The target is a SCAN box domain-containing protein from Trichonephila clavipes.

Target sequence: MNVLKEFWVSHLLGLLPQEITQLIARSPEQEARDYDHGRSLLLKRFKLTPEKFRQLFVTHQKCSDKTWRDFYQEVQTFFKGWIEGLDVKTFDKLQDLMIADQMKKRAPVEFKEHHLDDWPSINCPVELAERLEEFEDVRRTLKQKTHTLTPVR

Starting binder: HHHHHHDDDDEDEDLEIIALFLLKFFEVFDAVDKVASSSGGDDDDDDVEEFAEYALRPFLSAVEHSDFTEALREFFARERDHQ

The predicted pose of the binder on its target:
């Protein structure tokens, strides 16, 4: 078991540039987390975050020289990267994620810019709705003040 | 000509290639690890090595002639340009 794990890790490392293999080898916790830690470091190194996988899932195009089954498998790969990266294990969590994702598509650009750092982590639809309503209330108030102050009479 | 409107488009293309390879490799590794765990005996070590040879080696060998290696080189080249 552990010998077979080390065998497969060695094969993967043999394919990667030395820069990447040295990153994995420097981890002080390697004995306890050899493969799983290496997987996480690789995804992190390439910035393959759950949000990146969501973007790839939404935007991935079919190559004309590949079959529809190939395309299905590629899209599925990105979807799993997104869902498993968020540790979504229940239908209720998936439902919330999908609803929140749909609401995010309609959010004002200014709201998204305000939340750049935590946008991918806002996955509760009720919380998102409350934040969106608060944001729009503030904008409505500022527009009223700007309208009163802007016109030169 | 080599001019693009957005250099980020090239990075995303390379990242797709890298992501597809890495996640496929992890999937194959997990499948081999499950076979090794189910086998559990000395005779089964030969079966696991044979499975690895027939499942993993063709995949790894294809990488030497694939877009993955080029995508890696381009990814790291772009990072050096952003020092």
């Amino acid at each position: 078991m552990n010998v077979l794990k080390e065998f497969w890790v060695s094969h993967l490392l043999g394919l990667l540039p030395q820069e990447i293999t040295q990153l994995i080898a420097r981890s002080p916790e390697q004995e306890a987390r050899d493969y799983d830690h290496g997987r996480s470091l690789l995804l992190k190194r390439f910035k393959l975050t759950p949000e990146k996988f969501r973007q790839l899932f939404v935007t991935h195009q079919k190559c004309s020289d590949k079959t529809w089954r190939d395309f299905y498998q590629e899209v599925q790969t990105f979807f799993k990267g997104w869902i498993e990266g968020l540790d979504v294990k229940t239908f209720d969590k998936l439902q919330d994620l999908m609803i929140a994702d749909q609401m995010k598509k309609r959010a004002p650009v200014e709201f998204k810019e305000h939340h750049l750092d935590d946008w991918p982590s806002i996955n509760c639809p009720v919380e998102l709705a409350e934040r969106l309503e608060e944001f729009e209330d503030v904008r409505r108030t500022l527009k009223q003040k700007t309208h009163t102050l802007t016109p030169v009479r | 000509h080599h001019h693009h409107h957005h250099d980020d488009d090239d990075e995303d293309e390379d990242l797709e290639i890298i992501a597809l390879f890495l996640l496929k490799f992890f999937e194959v590794f997990d499948a081999v690890d499950k076979v090794a765990s189910s086998s559990g005996g000395d005779d089964d070590d030969d079966d696991v090595e044979e499975f690895a040879e027939y499942a993993l080696r063709p995949f790894l060998s294809a990488v030497e002639h694939s877009d993955f290696t080029e995508a890696l080189r381009e990814f790291f080249a772009r990072e050096r340009d952003h020092q």

The structures and binding effects below may be plausible, but all are computed, not measured.

The first candidate makes the binder mutations A19Q, L72M and F76L. Originally, A19 rests against the target's L48, L72 against its P17 and F46, and F76 against its R45 and F46. Is this predicted to improve on the starting design? Yes, and it becomes the template, the design that further mutations build on. The binder shifts: Q19 adds a hydrogen bond to the target's F46 backbone, M72 keeps the old partners, and L76 moves to P17, E19 and I20. The new bond and the leucine's fit may both contribute.

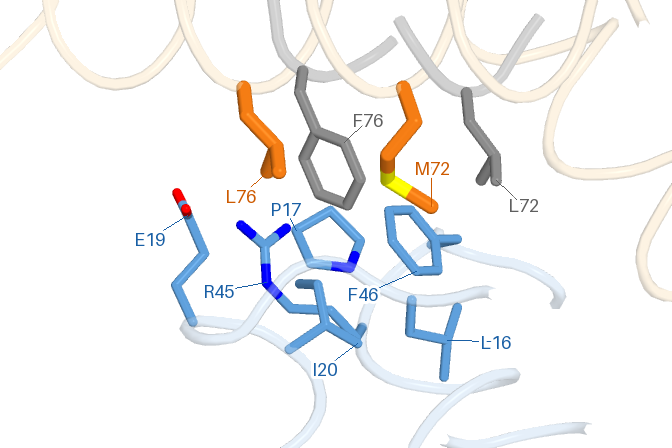
F76L and L72M near target P17, E19, I20, R45 and F46, with old side chains gray, new ones orange and target residues blue. The close-ups each come from a single predicted structure, whose polar contacts are dashed; some don't hold up in repeat predictions, and the text doesn't count them.

Next come F29Y, S37W and L76E. F29 touches the target's W8 and Y35, S37 has no stable partner, and L76 covers P17, E19 and I20. Are these mutations likely to hurt the interaction? Yes, they likely do, so the template stays. Y29 and W37 both reach the target's K5, and E76 pairs with K66, but the binder moves and its M72 leaves P17 and F46. Losing that nonpolar packing may outweigh the gains.

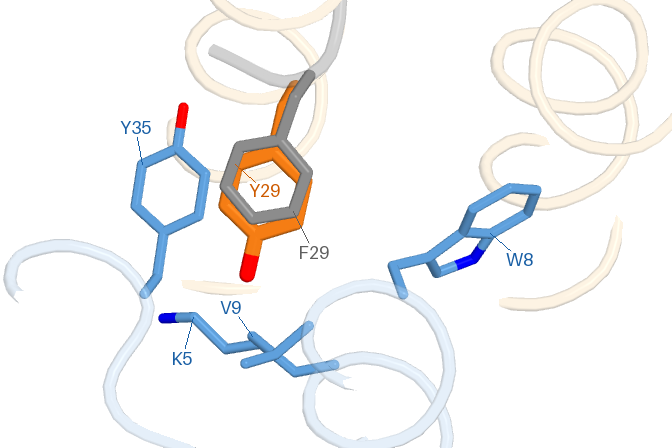
F29Y beside target K5, W8, V9 and Y35.

Now take D12E, F21Y, E27D and T69Q. F21 lies against the target's L15, E27 grazes Q73, and D12 and T69 hold nothing steadily. True or false: predicted binding weakens. False; it strengthens, and this is the new template. D27 hydrogen-bonds to the target's T77 and Q69 to its L15 backbone, while E12 and Y21 have no lasting partners. The added hydrogen bonds are a plausible cause, though neither is tested alone.

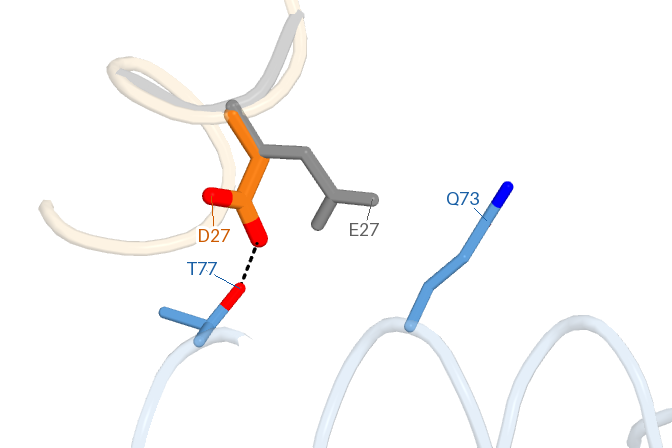
E27D with target Q73 and T77.

In the template, I18 meets the target's F46, F26 nestles among Y35, R39 and L42, E53 brushes F7 and H11, and L76 sits on P17, E19 and I20. Would I18Y, F26V, E53M and L76Q be a predicted improvement? No, a large step backward. No reliable binding arrangement emerges, so there are no new contacts to read. Valine may be too small to fill the phenylalanine's place, but any of the four could be responsible.

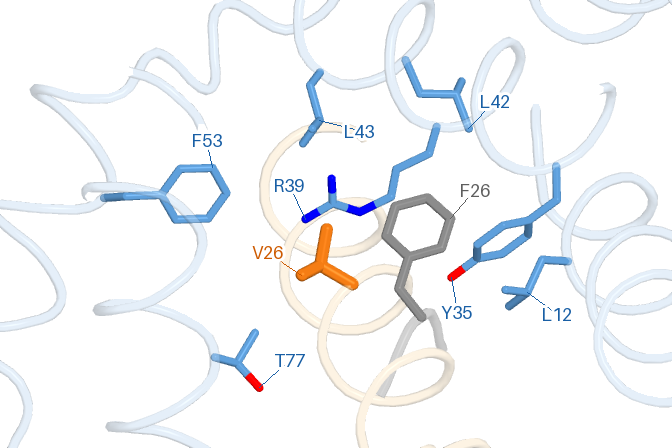
F26V amid target L12, Y35, R39, L42 and L43.

Consider Q19S, E53V and L76W. Q19 bonds to the target's F46 backbone and touches L48 and K52, E53 skims F7 and H11, and L76 contacts P17, E19 and I20. Should we expect harm? Yes, severe harm is predicted, and again the binder cannot be placed with confidence. Serine may fall short of the backbone that glutamine reaches, and tryptophan may crowd the leucine's site.

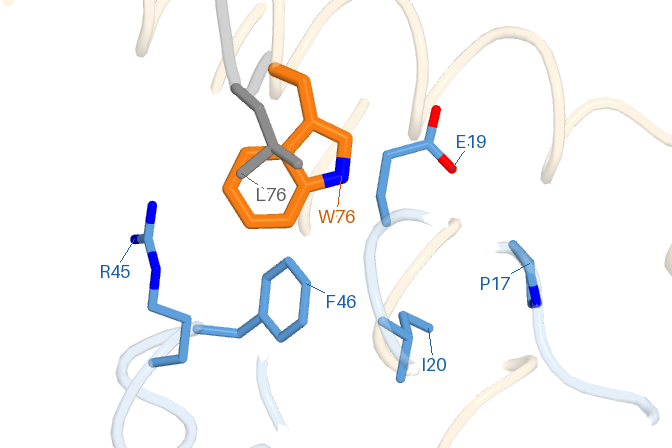
L76W near target P17, E19, I20, R45 and F46.

The following candidate combines L23K, E49V and E53Q. L23 lies among the target's L48, F53, T77 and F78, while E49 and, faintly, E53 touch F7. True or false: modelled binding falls below the template's. True, far below. K23 forms a salt bridge with the target's E84 and touches F53, T77 and G81, but the binder shifts, V49 and Q53 lose hold, and D27 gives up its bond to T77. The damage could come from either region.

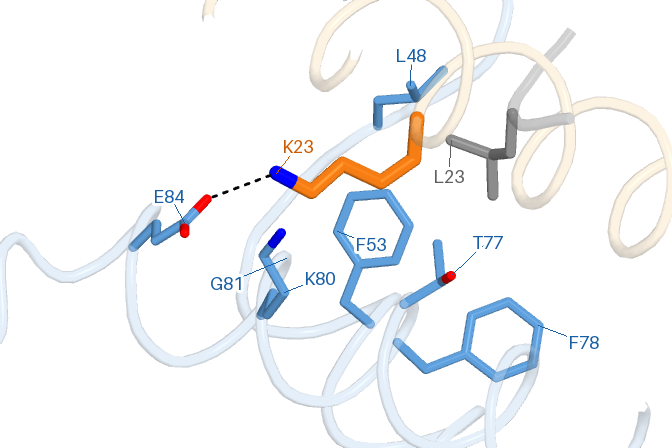
L23K with target L48, F53, T77, F78, G81 and E84.

What about L23F, F25L and E53Q? L23 starts on the target's L48, F53, T77 and F78, F25 on W8 and L12, and E53 at the fringe of F7 and H11. Does the prediction improve? No, it worsens. F23 retains only F53 and T77, L25 only L12, and Q53 leans on F7. A rigid ring may fit poorly at 23, while the smaller leucine at 25 seems unable to reach W8.

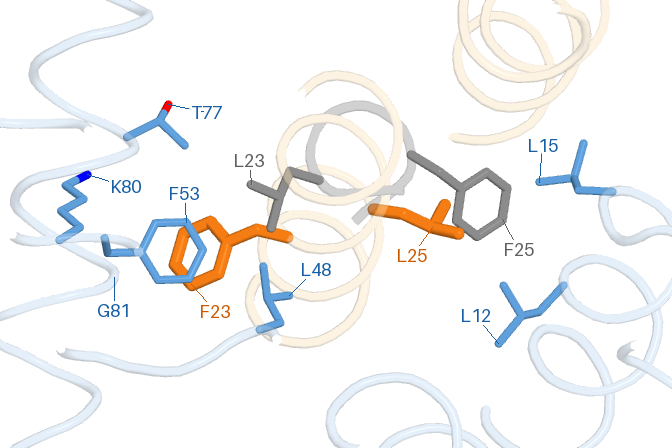
L23F and F25L near target L12, L48, F53 and T77.

Another candidate carries I18T, F26L and R80M. I18 touches the target's F46, F26 contacts Y35, R39 and L42, and R80 forms a salt bridge with E19. Is the interaction likely to suffer? Yes, it probably does. In a shifted arrangement, T18 still meets F46, L26 touches R39 and L43 but not Y35 or L42, and M80 has no partner. Removing both an aromatic ring and a charge pair could explain the decline.

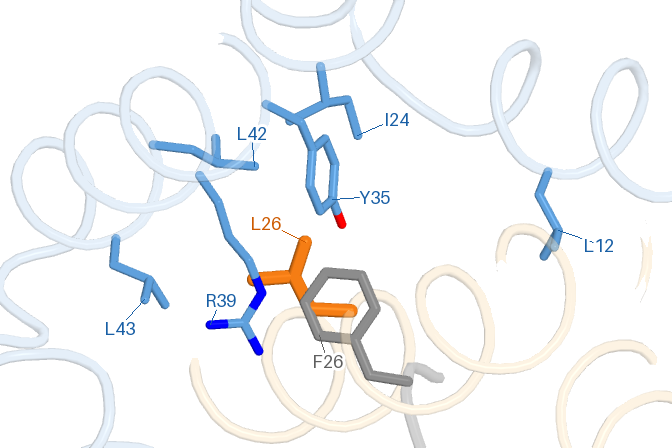
F26L beside target Y35, R39, L42 and L43.

Try L15M, D27E and L60I. The binder's L15 rests on the target's F46 and K47, D27 bonds to T77, and L60 meets the target's H11 and L15. True or false: the computed binding is weaker. True. M15 keeps only F46, E27 merely skims Q73 and T77, and I60 switches to W8. These chemically mild swaps change reach and branching, which may be enough to loosen the fit.

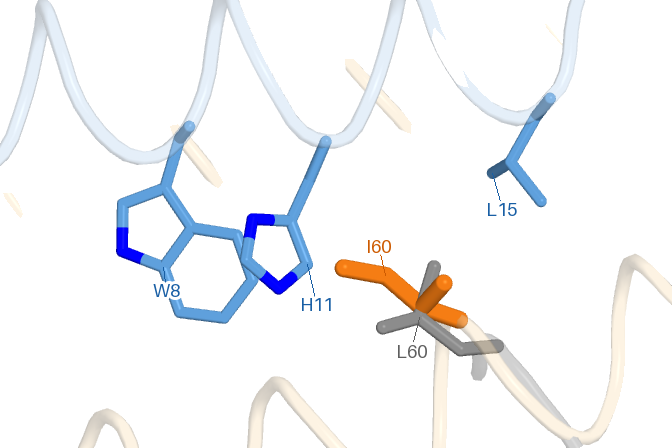
L60I with target W8, H11 and L15.

With S38A, E49V and F75Y, the starting points are an unengaged S38, E49 on the target's F7, and F75 on its F46. Is an improvement predicted? No, the two are roughly equal, and the template is kept. A38 stays unengaged, V49 touches the target's V3, and Y75 remains on F46, presumably because the ring is preserved. E49V looks tolerable here, so it is unlikely to explain the earlier large drop by itself.

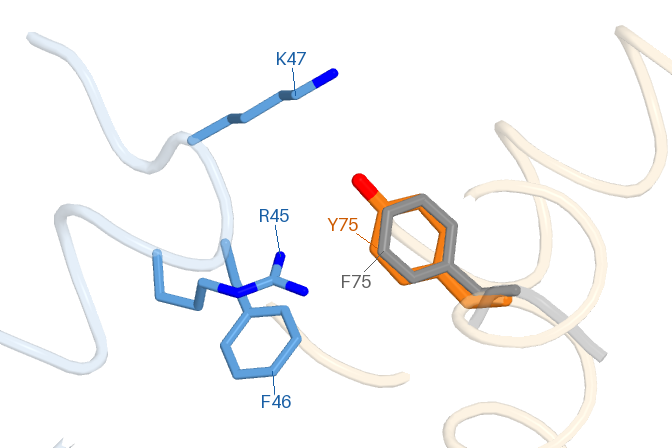
F75Y near target R45, F46 and K47.

Now for F29R, D33E and L76E. F29 spans the target's L4, K5, W8 and Y35, D33 bonds to N2 and touches L4, and L76 covers P17, E19 and I20. Would these be expected to hurt? Yes, badly. The binder moves, R29 keeps only Y35, E33 just brushes V9, and E76 sits against the target's similarly charged E19. Charged side chains probably suit neither of the sites that F29 and L76 filled.

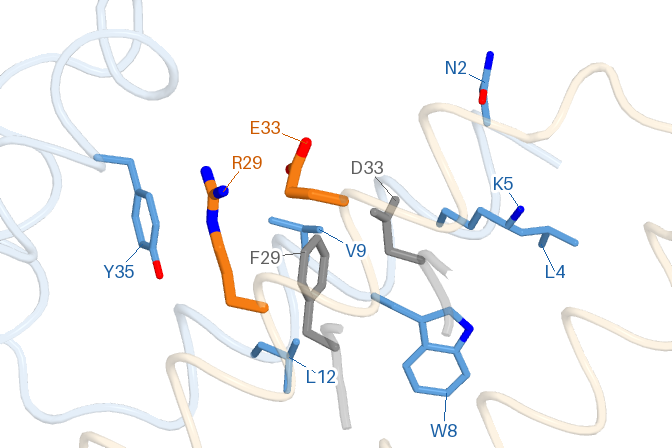
F29R and D33E near target N2, L4, K5, W8, V9 and Y35.

Suppose the mutations are L15F, D27F and F29V. The binder's L15 contacts the target's F46 and K47, D27 bonds to T77, and F29 reaches L4, K5, W8 and Y35. True or false: predicted binding declines. True. F15 keeps the same partners, but F27 trades the hydrogen bond for contact with Q73, and V29 misses L4 and K5. Valine is nonpolar, yet apparently too short to cover this surface.

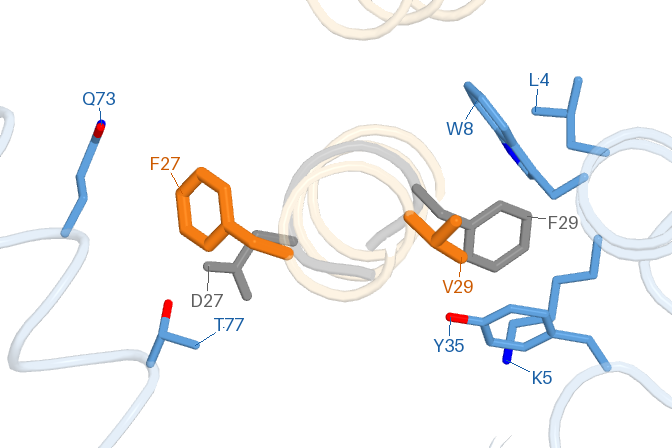
F29V and D27F with target L4, K5, W8, Y35, Q73 and T77.

Then come L22E, L23M and E53R. L22 lies on the target's F46, L23 among L48, F53, T77 and F78, and E53 lightly against F7 and H11. Is this candidate predicted to beat the template? No, it falls far behind, with no dependable model of the complex. Burying an acid beside F46 is one likely cost, although the charge reversal at 53 and the methionine cannot be cleared.

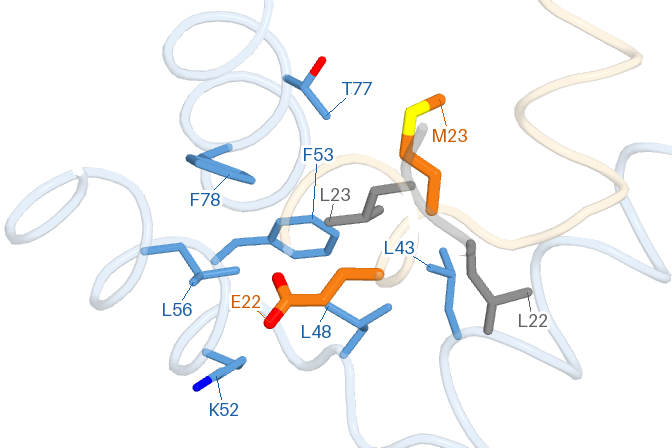
L23M and L22E, laid onto the template's pose, near target L43, L48, F53, T77 and F78.

L23K returns, this time with A36V and D44S. L23 contacts the target's L48, F53, T77 and F78, A36 grazes L4, and the loop residue D44 has no steady partner. Is this likely to hurt? No, it should actually help, and the candidate becomes the template. K23 again lays its carbon chain along the target's F53, T77 and G81 and pairs its charged tip with E84. The binder's E16 and L20 gain packing, though D27 loses its bond to T77. As V36 and S44 make no lasting contact, lysine is the likeliest contributor, without being isolated. Its earlier poor showing may owe more to its companions, particularly E53Q.

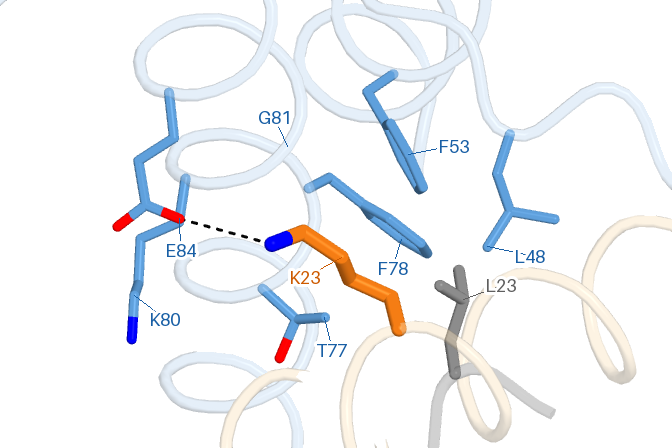
L23K among target F53, T77, G81 and E84.

From this template, take E49V, A52G and A62E. E49 touches the target's V3, A52 sits against F7 and W8, and A62 is unengaged. True or false: modelled binding gets worse. True, much worse. The binder shifts, and none of the new residues holds the target. Since E49V was tolerated before, suspicion falls on glycine, which removes a packing methyl group and tends to destabilize helices, though A62E may contribute.

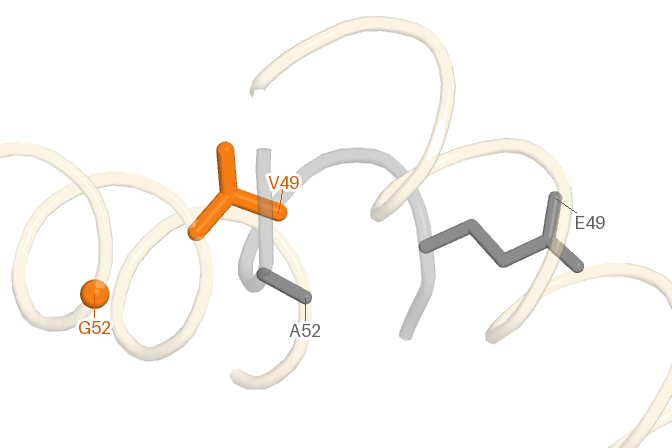
E49V and A52G, with the old binder laid onto the new pose and no target residue close enough to draw.

Consider also F25Y, V32F, E53N and F59M. F25 lies along the target's W8, H11, L12 and L15, V32 touches L4 and W8, E53 meets F7, and F59 meets L15. Is a gain predicted? No, a step backward. Y25 adds hydrogen bonds to H11 and the L12 backbone, and F32 keeps the same partners, but N53 and M59 lose contact, as does the binder's Q19 with the target's K47 backbone. Those losses may outweigh the new bonds.

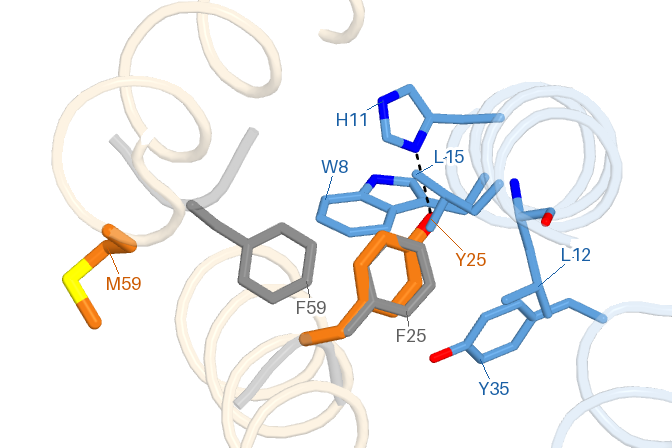
F25Y and F59M near target W8, H11, L12, L15 and Y35.

The best design overall is therefore the candidate that adds L23K, A36V and D44S to the earlier A19Q, L72M, F76L, D12E, F21Y, E27D and T69Q. It is predicted to bind far better than the start, with a confidently modelled interface.

Final binder: HHHHHHDDDDEEEDLEIIQLYLKKFFDVFDAVDKVVSSSGGDDSDDDVEEFAEYALRPFLSAVEHSDFQEAMREFLARERDHQ

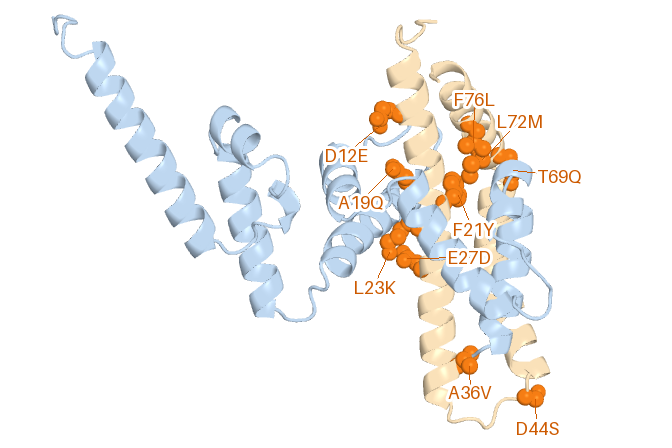
The final complex, with the target pale blue, the binder pale orange and side chains that differ from the start as orange spheres.

For this target, the predictions favor a broad nonpolar core. Binder positions 25, 26 and 29 suit aromatic rings, covering the target's W8, L12, Y35 and L42. Hydrophobic residues at binder positions 15, 18, 22, 72 and 75 surround the target's F46, while A52 fits against its F7 and W8, and leucine at 76 meets its E19 and I20.

Around that core, the predictions favor polar side chains with the reach to find a partner: binder Q19 and Q69 for the target's backbone, K23 for its E84, and E12, D30, E79 and R80 for its K52, R39, R45 and E19. Glutamate at 53 also seems worth keeping, since every candidate replacing it scores worse, though its light contacts do not explain why.

The predictions disfavor shrinking the aromatic residues, placing charges at 22, 29 or 76, and putting glycine at 52. Because the mutations always come in groups, each of these preferences remains an inference.